# Minibinder against an Asgard HEPN domain-containing protein: mutation walkthrough

The target is the HEPN domain-containing protein from the Asgard group.

Target sequence: MFDTEEYNRWMNEANNTFKSAIVDKENGFYNWCCFKCHQAAEFAIKALLYGLGSTPFGNSLTKMVNDLKNQKMNVSLILTSCKKLDLHYIPSRYPNAHPTGSPFEYHDEKIAGDALENAKKILDFVEENKK

Starting design, a 94-residue minibinder: NIEDAFEIAENFVETKGLLEEYGIDLSDRDKVESVLQVLIRGLFDLYEEEYSEPIVKIIAKALVNAFQEANDEDLDEEEEKEVAKEEFLELASQ

Predicted structure:
Amino acid sequence: MFDTEEYNRWMNEANNTFKSAIVDKENGFYNWCCFKCHQAAEFAIKALLYGLGSTPFGNSLTKMVNDLKNQKMNVSLILTSCKKLDLHYIPSRYPNAHPTGSPFEYHDEKIAGDALENAKKILDFVEENKK
Amino acid sequence: NIEDAFEIAENFVETKGLLEEYGIDLSDRDKVESVLQVLIRGLFDLYEEEYSEPIVKIIAKALVNAFQEANDEDLDEEEEKEVAKEEFLELASQ
């Protein structure tokens, strides 16, 4: 039996986080936009898994979406989005702690927009597959 | 462990796209290896997988070698993944 109350709890947080990511992009906080896109997608995937009675673990979108695949969902539509969001998320956790000298710490508007598109695909997929 | 690193390898090839988006010159081996080590550690942490610094370094070197061979030989994505796997296995055996 689908747990609609648990689903709504997590999905409401996903939608709120996604709105906050848009505000960050509009204000030039591109790394925070990417972080929040990942958080919104995580909340949405967890909403579906909790609604189905599963207990999701961890923060990897890619690993959690494979749990949806075990629930006989066609996840091929969002797998690439999950992988991209996982990768965009990582630089926000590792600022200049390593001798990289890399510009990957400087997310830009294009990268943030890509994150929003991929997060939206995941949120839409979750809403279309709740039952 | 090494088997788990292979399972993650598909995501590591995606790092090439990220490096290019950040404007990193893929011919600068030391810089590419340094950035890849950060990304690889982050992926292991995100996947909640245990890792060692030697494994991180081997994966980064394998990826740099694969990225350069793919550029030199005009390899497609599947060929690039295969080169990365072969490089990893060779380096890990040393």

Nothing here was measured in a laboratory: the structures and the effects of every mutation are computed predictions.

Step 1. The first parent is the starting design, and the mutation is S34→G. S34 lies on the binder's helix 2 and has no lasting contact with the target. The variant scores level with the parent, which stays in place. G34 touches nothing either. Nearby on helix 1, F12 now packs against the target's L87 and E14 forms a salt bridge with its K83, but these gains bring no predicted benefit.

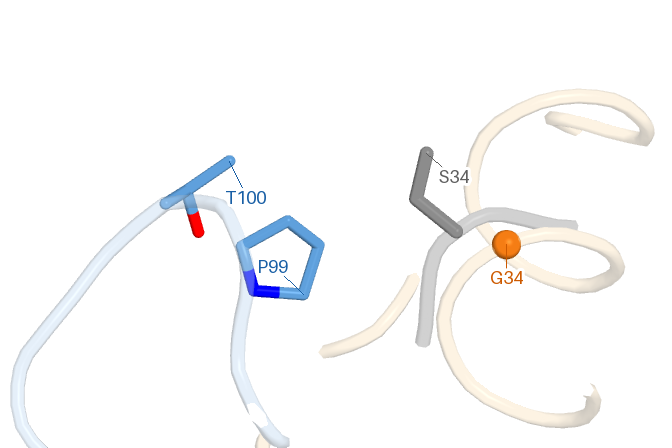
S34→G, with the old side chain in gray, the new one in orange and the target's P99 and T100 in blue. Throughout, dashed lines are the polar contacts of just the one model drawn; the discussion ignores those that don't recur across predictions.

Step 2. E48→R reverses a charge in the loop after helix 2, where E48 only grazes the target's G58. The score does not move, and the parent is kept. R48 grazes G58 just as E48 did. Glycine has no side chain to reward either charge, which probably explains the indifference.

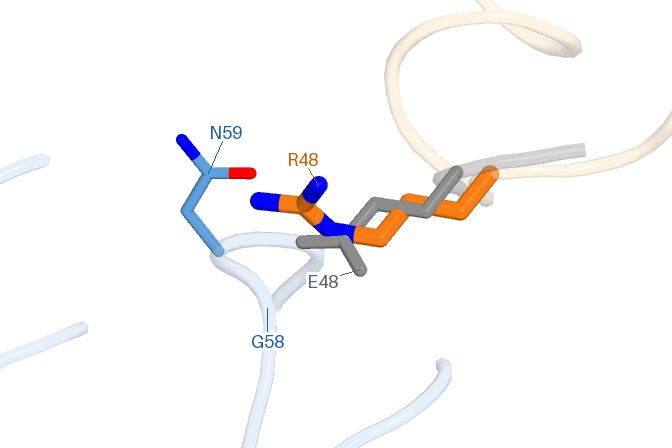
E48→R beside the target's G58 and N59.

Step 3. N11→E puts a negative charge on helix 1, where N11 packs against the target's K83. The modelled interface neither improves nor deteriorates, so the parent remains. E11 forms a salt bridge with K83, and I24 in the binder's loop gains packing on the target's Y106. The new charge pair seems only to replace packing that was already adequate.

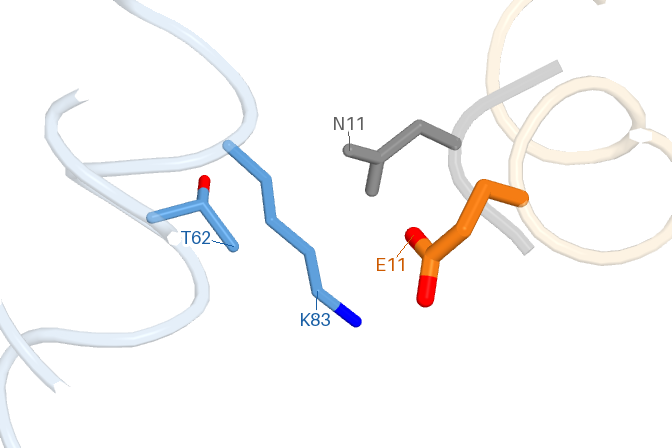
N11→E beside the target's T62 and K83.

Step 4. Y47→E removes an aromatic ring near the end of helix 2. Y47 packs on the target's S60 and K63, and its backbone hydrogen-bonds to K63. The variant scores below the parent, which is retained. The model does not place E47 reliably, so its contacts cannot be read. A negative charge near K63 might have helped, but it apparently does not make up for the lost ring.

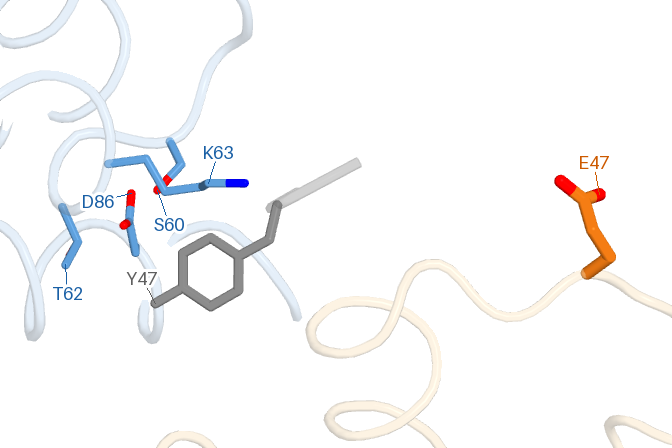
Y47→E, laid onto the earlier design's pose, with the target's S60, T62, K63 and D86.

Step 5. I24→K places a charge in the loop after helix 1. I24 is greasy, though in this parent it has no lasting contact with the target. The modelled interface deteriorates, and the mutation is dropped. K24 has no dependable position in the model. The target's P103 is close by, and a charged side chain probably suits such nonpolar surroundings poorly.

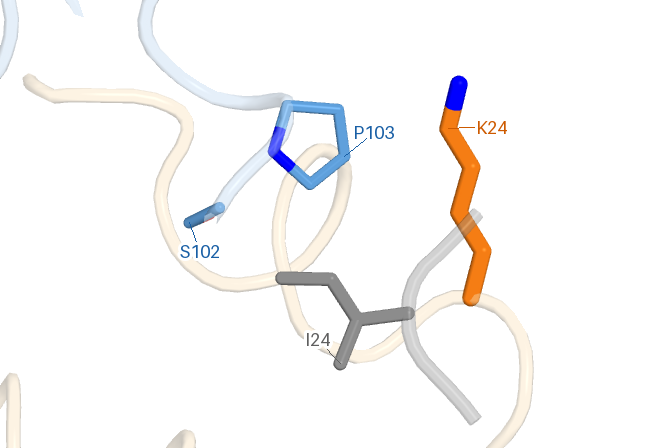
I24→K, laid onto the earlier design's pose, with the target's S102 and P103.

Step 6. L46→H exchanges a greasy side chain for a more polar ring on helix 2. L46 packs against four target residues: N59, S60, D86 and Y89. The variant falls below the parent, so L46 stays. The model gives no trustworthy placement for H46. Histidine is large enough to fill space, so the likelier problem is its polarity.

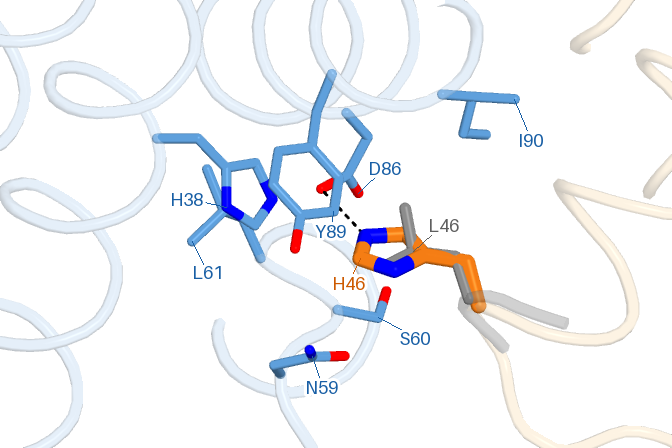
L46→H among the target's H38, N59, S60, L61, D86, Y89 and I90.

Step 7. L46→M/E48→T returns to the same helix 2 position and adds a change in the following loop. L46 packs on the target's N59, S60, D86 and Y89, while E48 just brushes G58. The pair scores level with the parent, which is not replaced. Neither new side chain is placed with confidence. Methionine, like leucine, is large and nonpolar, which may be why the score holds, though the two mutations were not separated.

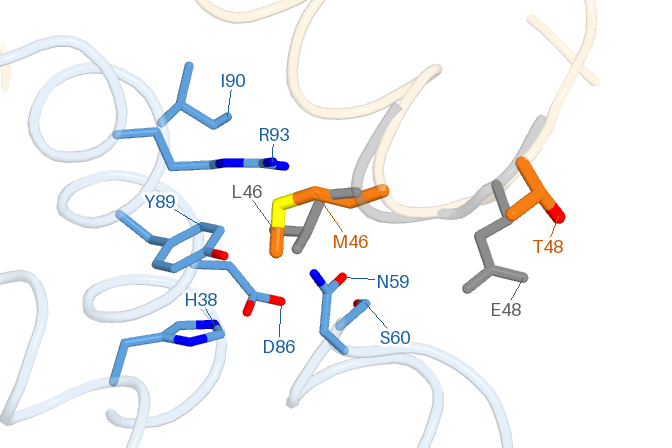
L46→M/E48→T with the target's H38, N59, S60, D86, Y89, I90 and R93.

Step 8. N11→K/E49→D changes one residue on helix 1 and one in the loop after helix 2. N11 packs on the target's K83, and E49 forms a salt bridge with its K63. The score stays where it was, and so does the parent. K11 loses its steady contact, as expected for one lysine facing another, and the shorter D49 only just reaches K63. Why these losses cost nothing is not clear from the contacts.

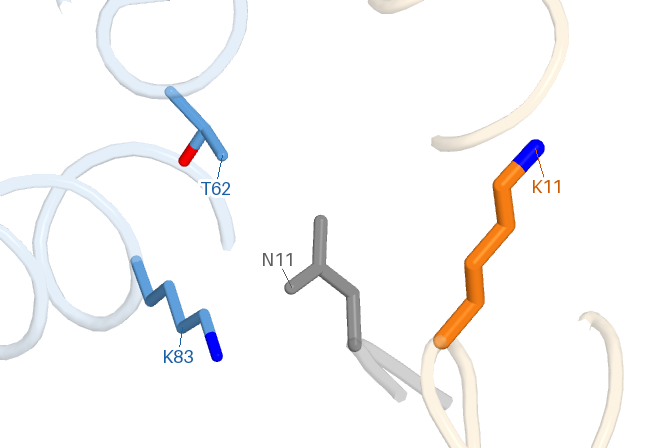
N11→K beside the target's T62 and K83.

Step 9. R41→N removes a positive charge from helix 2, at a position with no steady target contact. The result is a tie, and the parent carries on. N41 lightly touches the target's Y94. Elsewhere F12 gains packing on L87 and L39 on F104, while L43 loses its packing on L87. These gains and losses may roughly cancel.

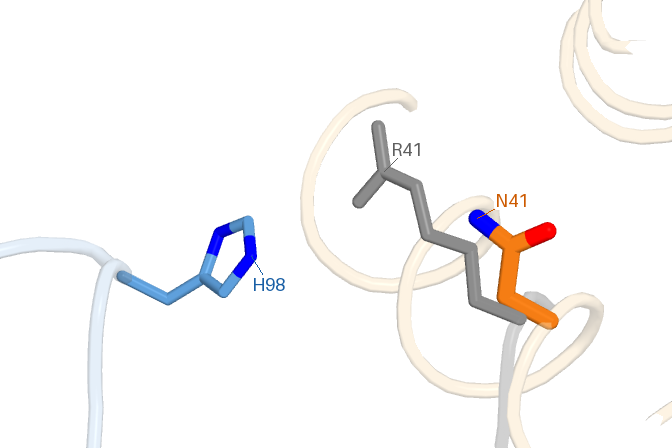
R41→N beside the target's H98.

Step 10. G42→A adds a single methyl group on helix 2, where G42 sits lightly against the target's I90. The variant scores below the parent, and the glycine is kept. A42 cannot be placed with confidence. With so small a change, the likeliest cause is a lack of room for the extra methyl.

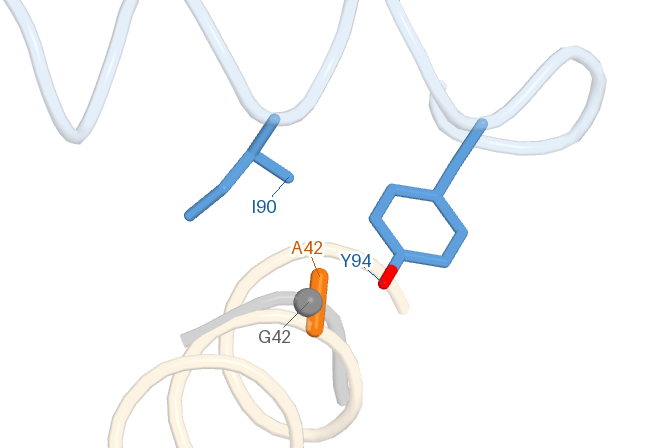
G42→A beside the target's I90 and Y94.

Step 11. L39→I/L46→S alters two helix 2 residues. L39 packs on the target's P91, and L46 on N59, S60, D86 and Y89. The modelled interface deteriorates, and neither mutation is carried forward. No reliable contacts can be read for I39 or S46. Serine is small and polar where leucine filled a broad contact, so it is the more obvious suspect, but the pair does not prove it.

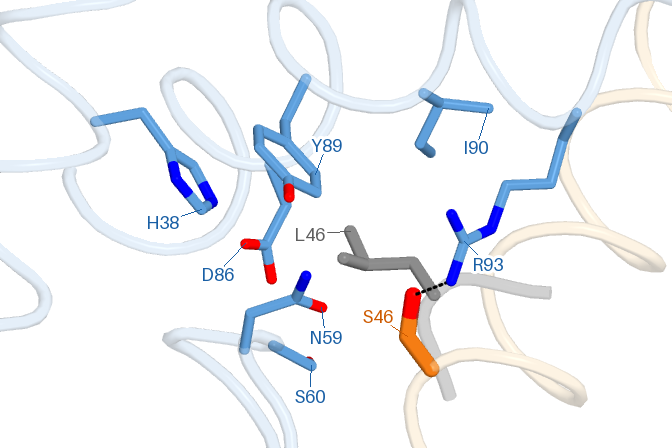
L46→S with the target's H38, N59, S60, D86, Y89, I90 and R93.

Step 12. A5→F/T15→V makes two helix 1 residues more hydrophobic. A5 has no lasting target contact, and T15 only skims the target's L87. The pair scores far above the parent and becomes the new parent. V15 now packs on L87, as a nonpolar side chain should, while F5 still does not touch the target. E7 gains a salt bridge with K63, E14 packs on K83 and the backbone of E10 hydrogen-bonds to K83, though N11 loses its packing there. The share owed to each mutation is unknown.

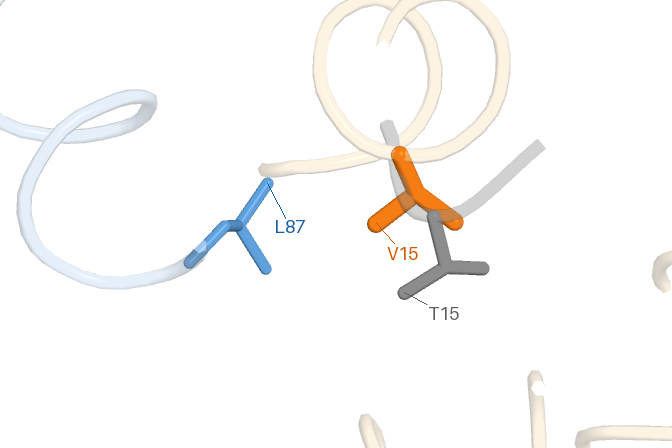
T15→V beside the target's L87.

Step 13. I24→E/L39→K, made on the new parent, puts opposite charges at two greasy positions. I24, in the loop, slightly touches the target's Y106; L39, on helix 2, slightly touches L87 and I90. The variant scores far below the parent, and both mutations are discarded. Neither new side chain settles into a trusted position. Burying charge beside nonpolar residues is the probable fault, although the pair cannot say which mutation hurts more.

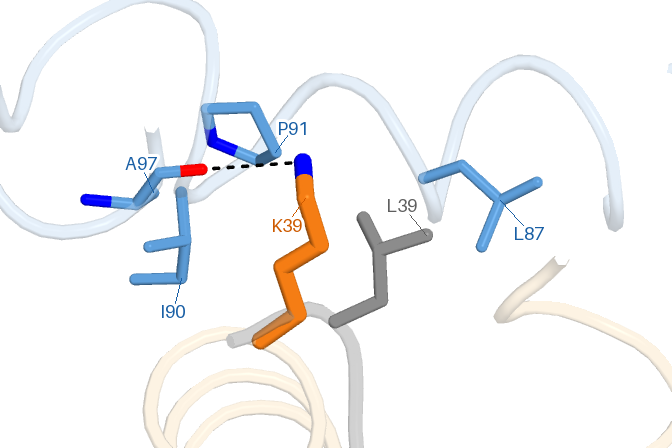
L39→K with the target's L87, I90, P91 and A97.

Step 14. D76→S removes a charge from a binder loop that makes no steady contact with the target. The score is essentially unchanged, and D76 stays. S76 is equally remote. L18 on helix 1 loses its packing on the target's L87 in this model, without a visible penalty. A position this far from the interface would be expected to matter little.

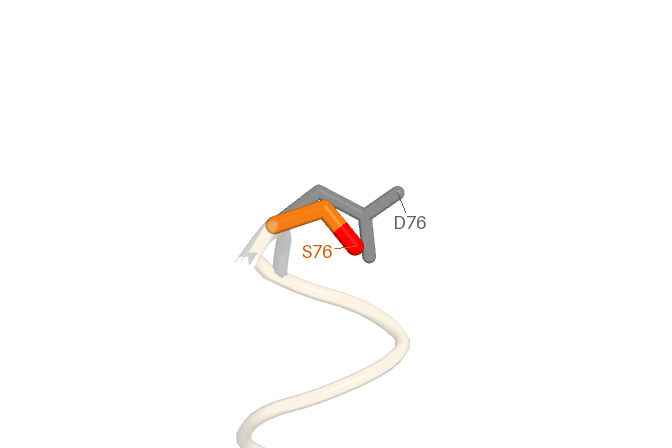
D76→S, with no target residue close enough to be drawn.

Step 15. E14→S/L46→A shortens one side chain on each helix. E14 packs on the target's K83, and L46 on N59, S60, D86 and Y89. The modelled interface deteriorates severely, and the parent is unchanged. Neither replacement is placed reliably. Both are smaller than what they replace, so lost packing is a fair guess, with no way to divide the blame.

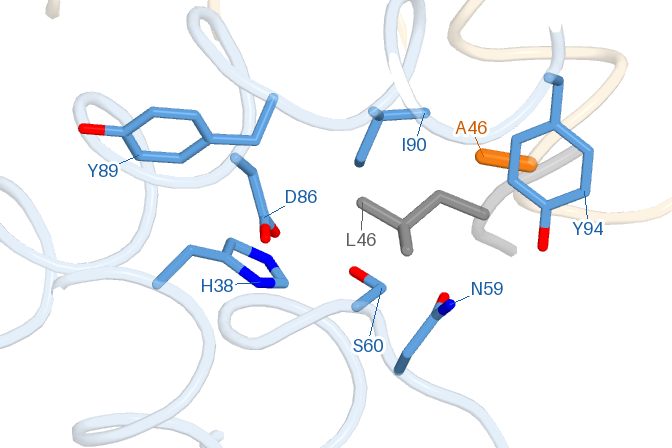
L46→A with the target's H38, N59, S60, D86, Y89, I90 and Y94.

Step 16. V35→A trims a nonpolar residue on helix 2 that packs on the target's P103. The variant scores above the parent and takes its place. A35 packs on both P103 and F104. On helix 1, L19 and Y22 also gain packing on F104, and L18 on H88. The smaller side chain may let the two surfaces sit closer together.

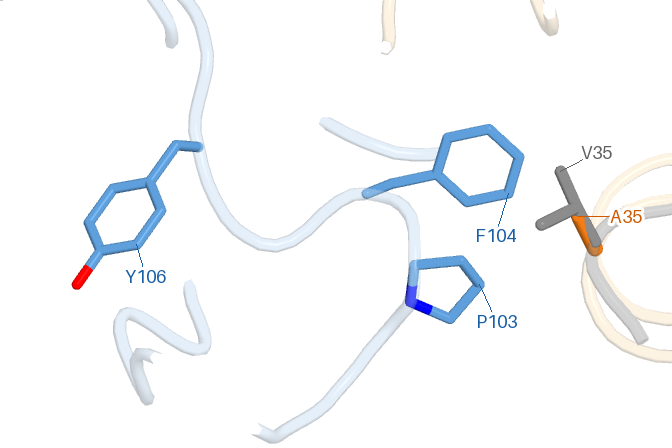
V35→A with the target's P103, F104 and Y106.

Step 17. N11→D/L18→V changes two helix 1 residues. In the current parent N11 makes only slight contact with the target's K83, and L18 packs on L87 and H88. The pair scores far below the parent and is rejected. Yet D11 packs on K83 and forms a salt bridge with it, and V18 keeps both of L18's contacts. The listed contacts do not account for the drop.

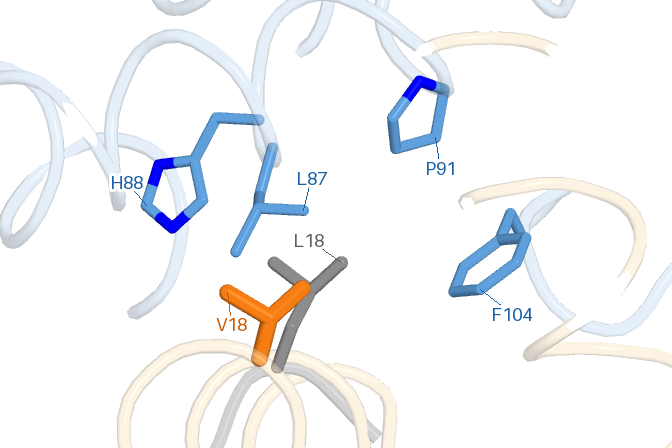
L18→V with the target's L87, H88, P91 and F104.

Step 18. N11→D is now made alone, starting from the same slight contact with the target's K83. It too lands far below the parent, which stays. D11 again packs on K83 and forms the salt bridge, so the contacts offer no reason. This mutation is enough by itself for a large predicted loss, which leaves the effect of L18→V unknown.

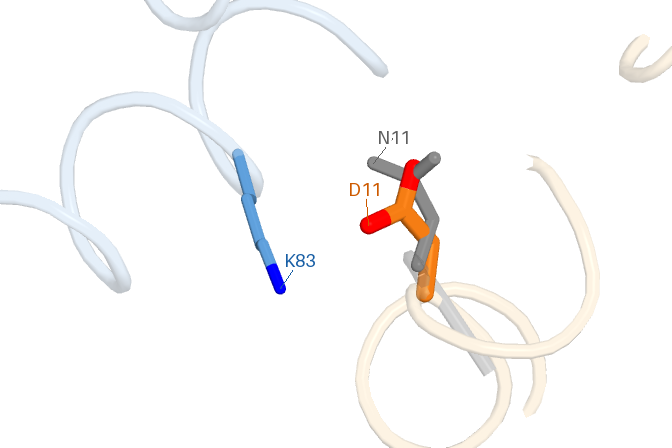
N11→D beside the target's K83.

Step 19. E21→Q/L46→P removes a charge from helix 1 and puts a proline in helix 2. E21 lies close to the target's D114, which has the same charge, and L46 packs on N59, S60, D86 and Y89. The variant scores far below the parent, and neither mutation is kept. Neither new residue has a trustworthy placement. Proline tends to disrupt helices, a likely cause, but any benefit of E21→Q would be hidden here.

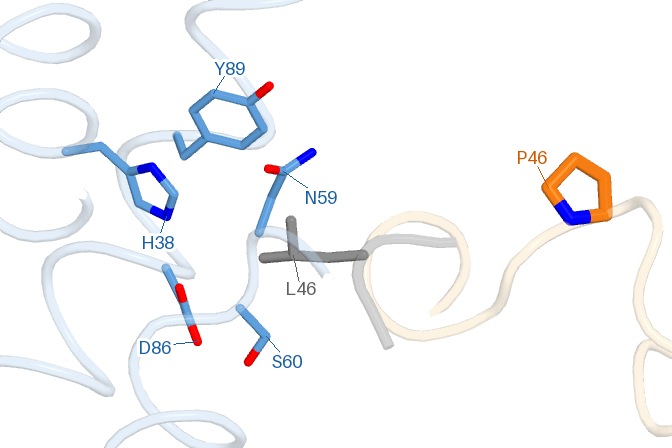
L46→P, laid onto the earlier design's pose, with the target's H38, N59, S60, D86 and Y89.

The best design is therefore the parent from step 16, which carries A5→F, T15→V and V35→A and scores far above the starting design.

Final design: NIEDFFEIAENFVEVKGLLEEYGIDLSDRDKVESALQVLIRGLFDLYEEEYSEPIVKIIAKALVNAFQEANDEDLDEEEEKEVAKEEFLELASQ

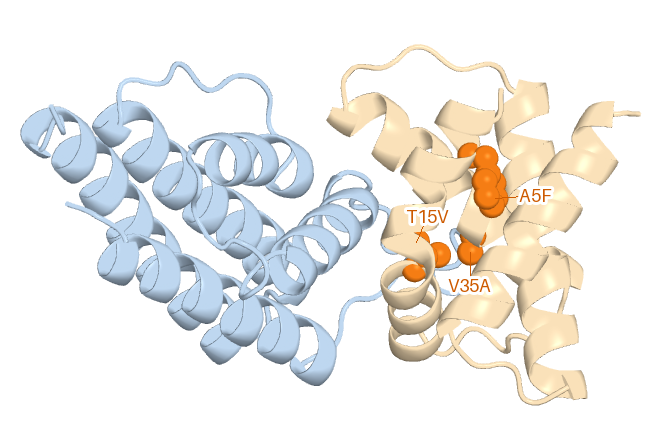
The whole final complex, with the target in pale blue, the binder in pale orange and the side chains that differ from the start as orange spheres.

The predictions favor a binder that lays two helices over the target's greasy patch, formed by L87, I90, P91, P103 and F104. Position 46 is the most thoroughly tested. It appears to want a large, nonpolar side chain: histidine alone lowers the score, and serine, alanine and proline fail in pairs, while methionine holds level in a pair. Positions 24 and 39 also seem to need greasy side chains. Lysine at 24 hurts alone, and charges at both positions together hurt badly.

Size matters too. Position 47 favors tyrosine over glutamate, position 42 favors glycine over even alanine, and position 35 does better with alanine than with valine. Valine at 15 suits L87, but its gain came together with phenylalanine at 5, so the credit is shared.

Around the target's lysines K63, K83 and K84, acidic residues such as E7, E14 and E49 look well matched. Even so, a salt bridge is no guarantee. At position 11, glutamate merely tied in the starting design, and aspartate was strongly unfavorable in the later one despite pairing with K83. E21, close to D114, remains an open question, because its removal was never tested alone.

The predictions advise against charge in the greasy patch, against small or polar replacements for L46, and against extra bulk at position 42. Positions 34, 41, 48 and 76 appear tolerant of the changes tried, so they offer little to gain at the interface.